# Reading a minibinder's interface with LysW

The surface this binder covers is built from strands and loops, with neighbouring tyrosines and cysteines accompanied by a charged arginine and aspartate. It belongs to the lysine biosynthesis protein LysW from Myxococcia, and the sequence shown may be one domain of that protein.

Target sequence: MVLDQHGTGDEEKKPKDIVFDEFDCPLCNANNPYGDGFKVGEEIRCYYCGAEFKVQVNDSGKLKLREL

Starting binder, 77 residues: SRVRAVIAALARREGGLSRRELKGLEEFYYAYKNYRAALNASGEQRAMALRGYLIFYRELSPRQRVVAAEAIRELDQ

Here is the predicted structure of the unmutated complex.
Amino acid sequence: MVLDQHGTGDEEKKPKDIVFDEFDCPLCNANNPYGDGFKVGEEIRCYYCGAEFKVQVNDSGKLKLREL
Amino acid sequence: SRVRAVIAALARREGGLSRRELKGLEEFYYAYKNYRAALNASGEQRAMALRGYLIFYRELSPRQRVVAAEAIRELDQ
């Protein structure tokens, strides 16, 4: 499990420009690789339970998923 | 990505699909790949991946299912 999912490793990137390539579903805990990547403002789905999320980031660039 | 490009090309040959329909095919394809990867995994992991595959498969229209079968043939080794 990646707690700080790639988004905080690049000190020069702005939070809205961070590209994530995986997430852990907050509902079913399944890890979801997302090979094309996703960023703030996108909507993504867990491929295991079908739940939909809005992609957000906090000020430190950490991934935050809001259930839709 | 190669998945998106292949699905788009196949959809054109089937008379075109909407943006929503193409997105559904991409989602299905990745759920399918997860299930294929899980066939040698634990029973719990395999069941979870199967559930995801079935959820996304059920959402496909008949036309989308034609394209899905062709995409699997083209992309899945």

The binder's second and third helices meet the target from Arg45 to Gly50, while its amino-terminal end reaches target Asp36. Each trial makes one substitution in the parent, the best design so far. All structures and outcomes here are computed, and only experiments could confirm them.

## Trial 1

Problem: Is the predicted effect of N34D on affinity enhancing, neutral or detrimental?

Solution: Strongly detrimental. In helix 2, binder Asn34 lies against target Tyr48 and hydrogen bonds to it. With aspartate, the binder cannot be placed reliably on the target. The side chains are nearly the same size, so the likely trouble is a negative charge partly buried beside an aromatic ring.

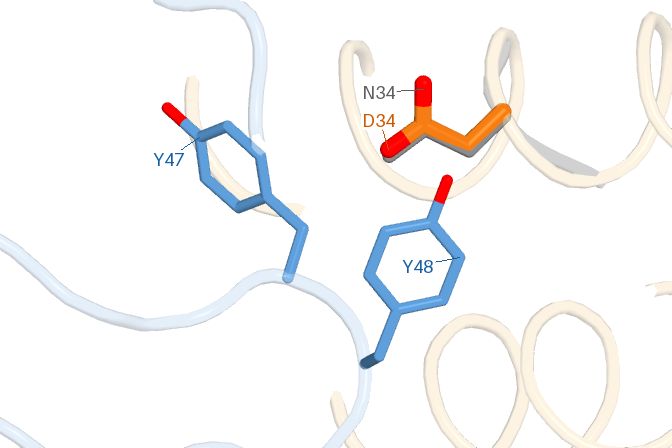
N34D laid onto the parent's pose, with the old side chain gray, the new one orange, and target Tyr47 and Tyr48 blue. Each close-up shows one of several predicted models, with close polar atoms joined by dashes; the description keeps to bonds found in a majority of the models.

## Trial 2

Problem: Does the A49L variant show higher predicted affinity than the parent?

Solution: No, much lower. Binder Ala49, in helix 3, rests on target Tyr48, and the leucine variant has no dependable binding arrangement. A space that suits a methyl group may be too tight for leucine.

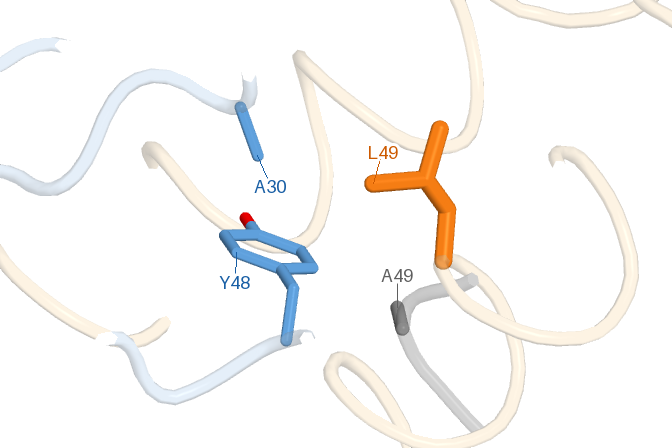
A49L with target Ala30 and Tyr48.

## Trial 3

Problem: What happens to modelled binding if we go with E27D?

Solution: It improves greatly, and this variant becomes the parent. Binder Glu27, in helix 2, forms a salt bridge with target Arg45 and touches target Tyr47. Aspartate gives up the bridge, keeps the Tyr47 contact and adds a hydrogen bond to it. An unfavorable approach between binder Glu26 and target Asp36, both negative, also disappears. The shorter side chain may let the helix settle more comfortably.

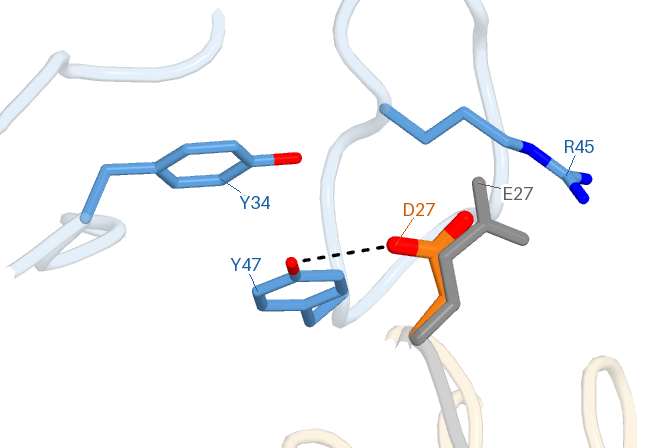
E27D with target Tyr34, Arg45 and Tyr47.

## Trial 4

Problem: If the R58S variant were built, would we expect it to beat the parent at binding?

Solution: Probably not; they come out about even, and the parent stays. Neither arginine nor serine at this helix 3 position keeps a steady contact with the target, which may explain why such different side chains serve equally well.

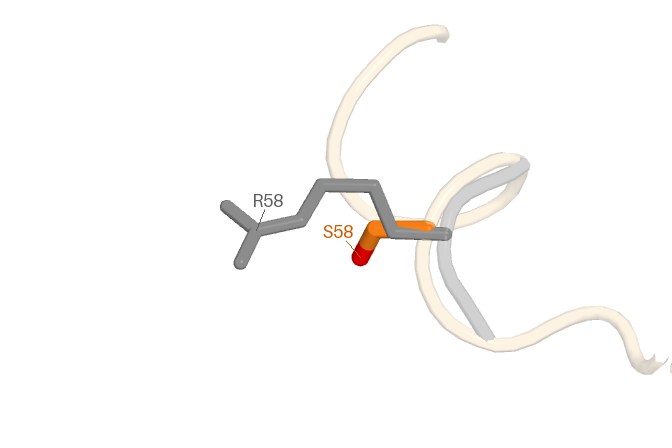
R58S, with no target residue near enough to be drawn.

## Trial 5

Problem: How would you classify the computed effect of F56L on affinity: enhancing, neutral or detrimental?

Solution: Detrimental, by a wide margin. Binder Phe56, in helix 3, lies across target Arg45, Cys46, Tyr47 and Gly50. With leucine, no convincing complex emerges. Leucine is also hydrophobic, so this patch seems to need the particular shape of the flat phenyl ring.

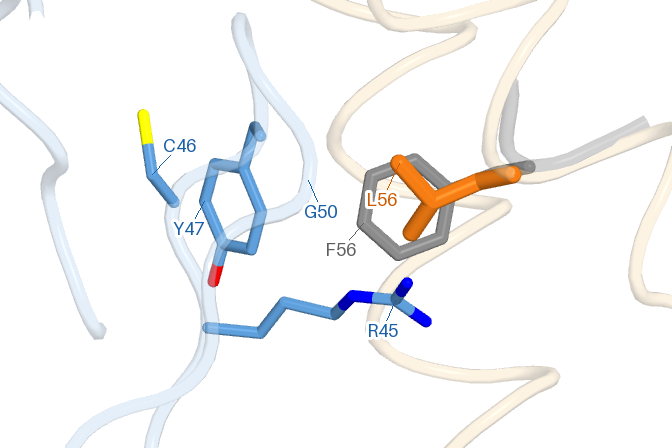
F56L with target Arg45, Cys46, Tyr47 and Gly50.

## Trial 6

Problem: Does E59Y enhance modelled affinity over the parent?

Solution: No, it sharply diminishes it. Binder Glu59, in helix 3, makes a salt bridge with target Arg45, whereas the tyrosine variant's placement is uncertain. A bulky, neutral ring presumably cannot replace a carboxylate as the arginine's partner.

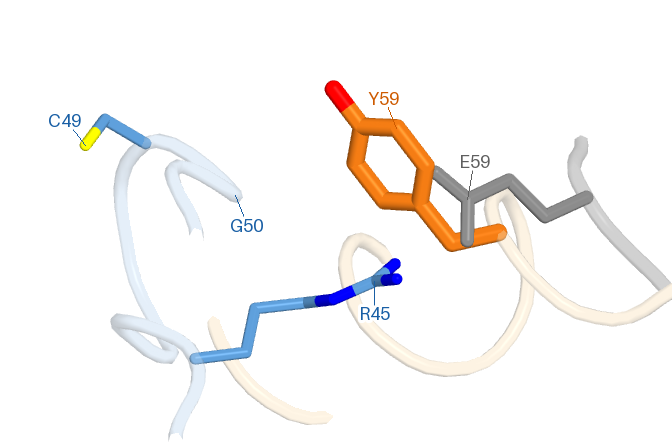
E59Y with target Arg45, Cys49 and Gly50.

## Trial 7

Problem: What becomes of predicted binding with E59D?

Solution: It gets much weaker. The salt bridge from binder Glu59 to target Arg45 gives way to a marginal contact. Aspartate carries the same charge but is one methylene shorter, which suggests that the charge helps only when it can reach its partner.

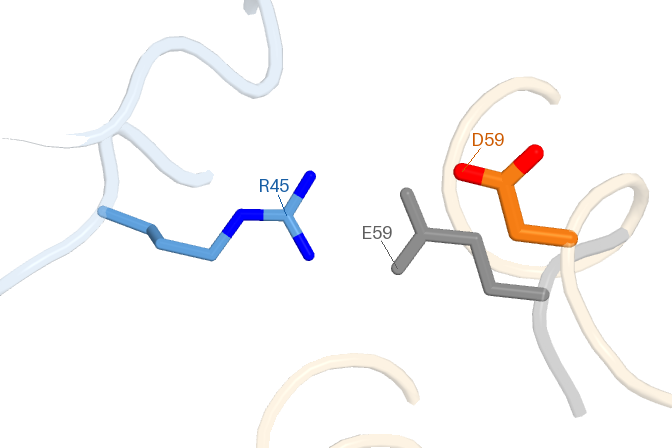
E59D with target Arg45.

## Trial 8

Problem: Suppose we made R51L. Would it be expected to bind better than the parent?

Solution: Probably not; it falls far short. Binder Arg51, in helix 3, presses against target Cys49, while leucine loses that contact and only grazes target Tyr48. Arginine makes no salt bridge to the target here, so its value may lie in the reach of its long side chain.

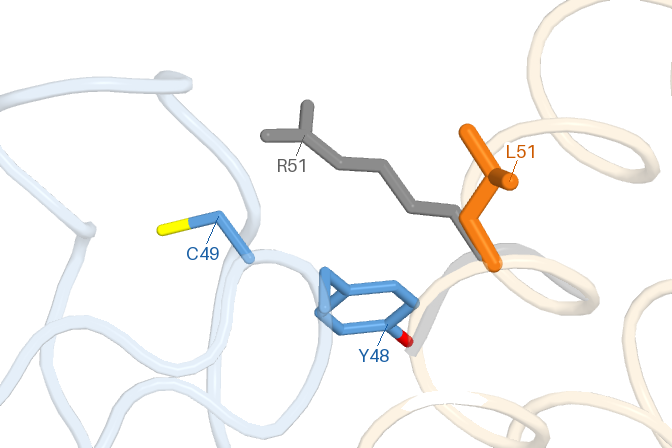
R51L with target Tyr48 and Cys49.

## Trial 9

Problem: Is Y30L enhancing, neutral or detrimental for computed affinity?

Solution: Heavily detrimental. Binder Tyr30, in helix 2, sits against target Tyr47, and so does leucine, but the neighbouring contacts change. Binder Asp27 loses both its hydrogen bond and its packing with Tyr47, and binder Phe56 loses target Cys46, although binder Asn34 gains a contact with Tyr47. The binder's tyrosine probably helps hold the surrounding interface in register.

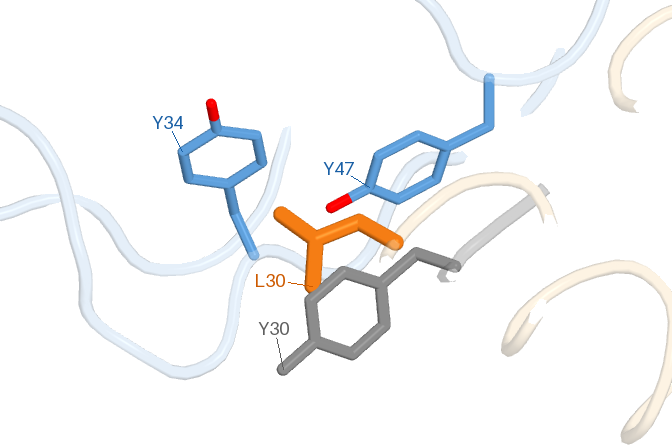
Y30L with target Tyr34 and Tyr47.

## Trial 10

Problem: Does the S1V variant have greater predicted affinity than the parent?

Solution: No, far less. Binder Ser1, in the amino-terminal loop, hydrogen bonds to target Asp36, which valine merely brushes. A carboxylate favors hydrogen bond donors, so exchanging a hydroxyl for hydrocarbon plausibly loosens this end of the binder.

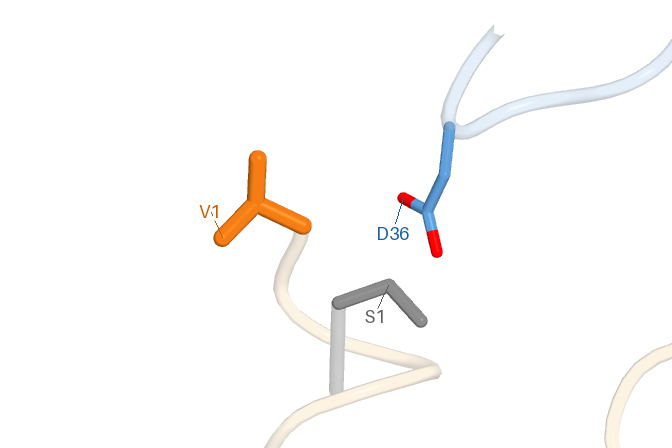
S1V with target Asp36.

## Trial 11

Problem: What happens to computed binding if we choose F56Y?

Solution: It weakens greatly. Binder Phe56 covers target Arg45, Cys46, Tyr47 and Gly50, yet adding just a hydroxyl leaves the binder without a trustworthy position. The site may lack the room, or the polar partner, for an oxygen at the ring's tip.

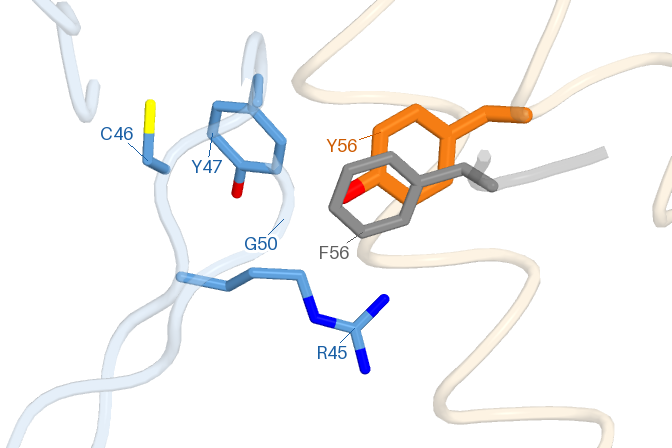
F56Y with target Arg45, Cys46, Tyr47 and Gly50.

## Trial 12

Problem: Assuming A49V were built, should we expect it to outdo the parent at binding?

Solution: Probably not; it trails far behind. In the current parent, binder Ala49 touches target Tyr48 only lightly, but valine yields no well-defined complex. As with leucine, extra bulk is a likely cause, and valine's branched side chain is also less comfortable in a helix. A light contact need not mean spare room.

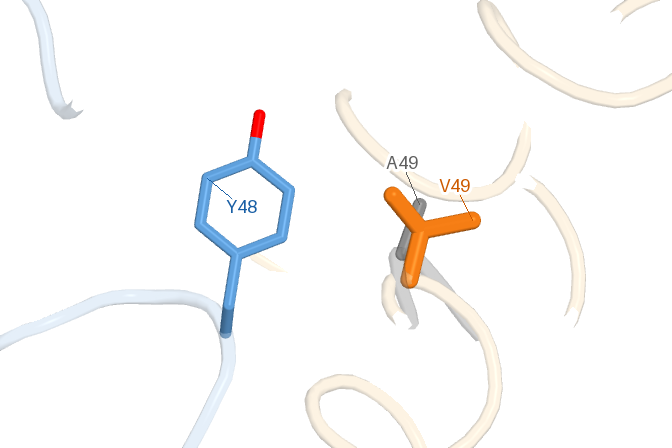
A49V with target Tyr48.

## Trial 13

Problem: Where does the modelled effect of N34Q on affinity belong: enhancing, neutral or detrimental?

Solution: Detrimental, and markedly so. Glutamine keeps binder Asn34's hydrogen bond and packing with target Tyr48 and adds contact with target Tyr47, while binder Asp27 loses its hydrogen bond to Tyr47. These contacts do not readily explain so large a drop, though a longer polar side chain may be costly against aromatic rings.

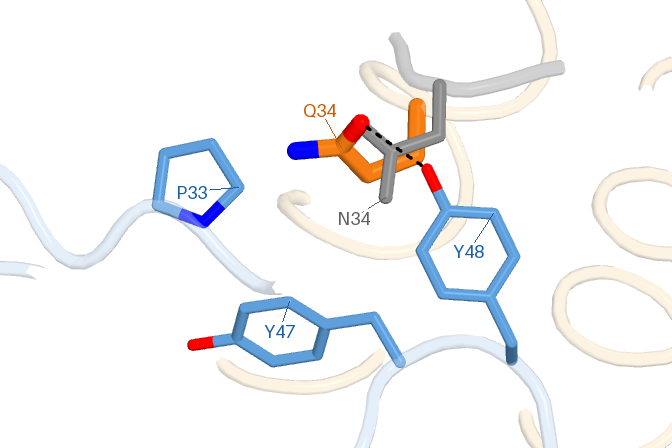
N34Q with target Pro33, Tyr47 and Tyr48.

## Trial 14

Problem: Does D27V raise computed affinity above the parent's?

Solution: No, the two are comparable, and aspartate stays. Valine gives up binder Asp27's hydrogen bond and close packing with target Tyr47, only skimming target Tyr34, Arg45 and Tyr47. Meanwhile, binder Arg2, Val3 and Arg4 gain backbone hydrogen bonds to target Asp36. These may compensate, or a short side chain at position 27 may matter more than its hydrogen bond.

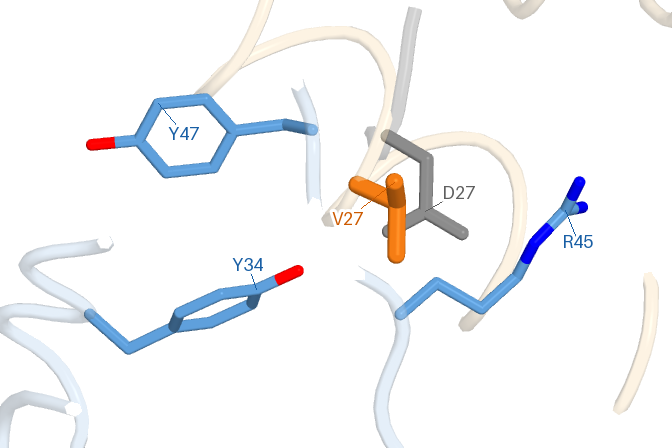
D27V with target Tyr34, Arg45 and Tyr47.

## Trial 15

Problem: How does predicted binding respond if we go with N34L?

Solution: It improves, and the variant becomes the parent, with E27D retained. Binder Asn34's hydrogen bond to target Tyr48 is gone, but leucine nestles against target Pro33, Tyr47 and Tyr48. Binder Asp27 loses its hydrogen bond to Tyr47, as it does with N34Q, so that loss alone is unlikely to decide either outcome. A patch of proline and tyrosine rings appears to prefer hydrocarbon to an amide or an acid.

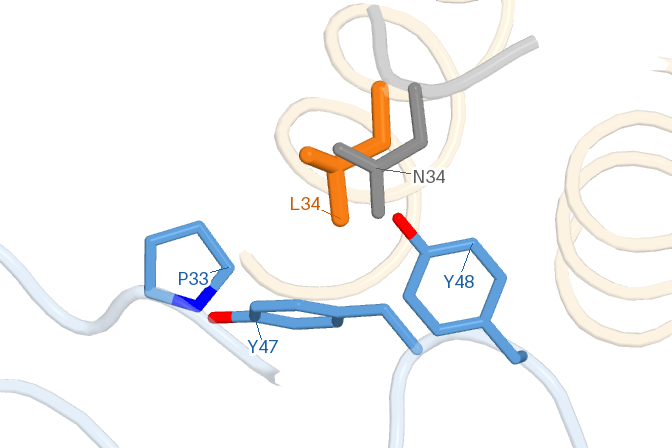
N34L with target Pro33, Tyr47 and Tyr48.

## Trial 16

Problem: If we built K23W, would its expected binding surpass the parent's?

Solution: Probably not; it falls short. Binder Lys23, in helix 2, has a glancing contact with target Glu43, and tryptophan makes no lasting contact with the target. Losing a weak attraction between opposite charges could account for this, though so faint a contact is thin evidence.

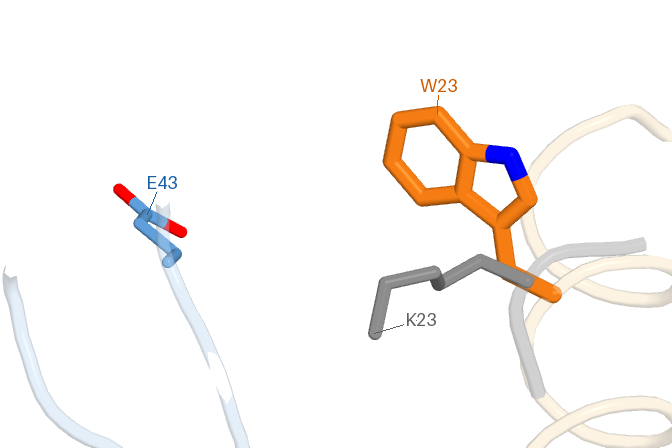
K23W with target Glu43.

## Trial 17

Problem: Would you call F56W enhancing, neutral or detrimental for predicted affinity?

Solution: Severely detrimental. Tryptophan keeps binder Phe56's contacts with target Arg45 and Tyr47 and adds a hydrogen bond to the Tyr47 backbone. However, it loses target Cys46 and Gly50, and binder Ser1 loses its hydrogen bond to target Asp36. The larger ring probably sits differently and disturbs the wider fit.

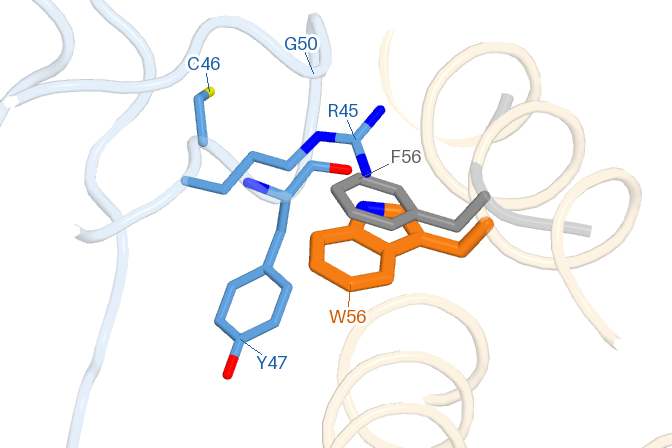
F56W with target Arg45, Cys46, Tyr47 and Gly50.

## Trial 18

Problem: Does the S1L variant show enhanced modelled affinity over the parent?

Solution: No, diminished. Binder Ser1's hydrogen bond to target Asp36 dwindles to a faint touch, and the backbone hydrogen bond between binder Gly52 and target Tyr48 is also lost. Like valine, leucine has no side-chain donor for the aspartate, which likely contributes.

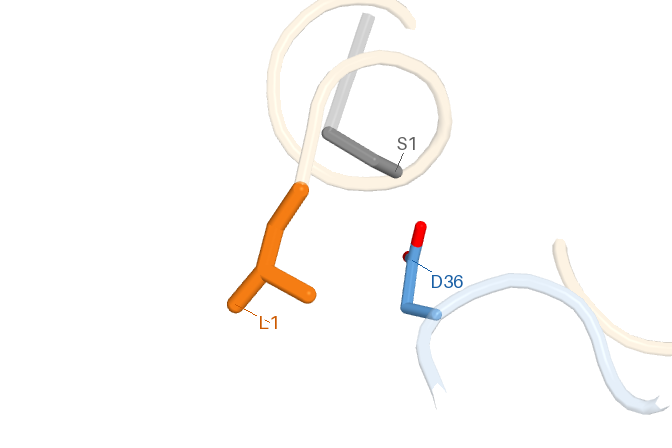
S1L with target Asp36.

## What this target wants from a binder

The best design overall carries E27D and N34L, and it is predicted to bind far better than the starting design, with a confidently modelled interface.

Final sequence: SRVRAVIAALARREGGLSRRELKGLEDFYYAYKLYRAALNASGEQRAMALRGYLIFYRELSPRQRVVAAEAIRELDQ

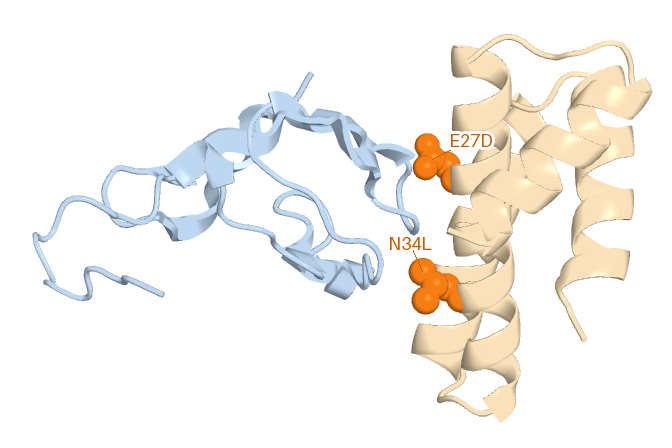
The whole final complex, with the target pale blue, the binder pale orange, and the side chains changed by E27D and N34L as orange spheres.

The predictions favor a closely fitted, largely nonpolar face over target Tyr47 and Tyr48. On the binder's second helix, that means aromatic Tyr30, hydrophobic Leu34 and a short side chain at position 27, where aspartate and valine fare similarly. On its third helix, they favor Phe56 across target Arg45, Cys46, Tyr47 and Gly50, a small Ala49, and arginine over leucine at position 51. Binder Met48 and the Gly52 backbone also meet target Tyr48, and binder Ile55 meets target Cys49, though no trial varies them.

Around this core, the predictions favor polar partners with the right reach: binder Glu59 for target Arg45 and binder Ser1 for target Asp36. Lysine is preferred to tryptophan at binder position 23, while position 58 tolerates serine.

The binder changes they disfavor are extra bulk at position 49, aspartate or glutamine at 34, leucine at 30, a hydrophobic residue at 1, and aspartate or tyrosine at 59. At position 56, leucine, tyrosine and tryptophan all fare far worse than phenylalanine, so even a chemically similar substitution is best avoided there.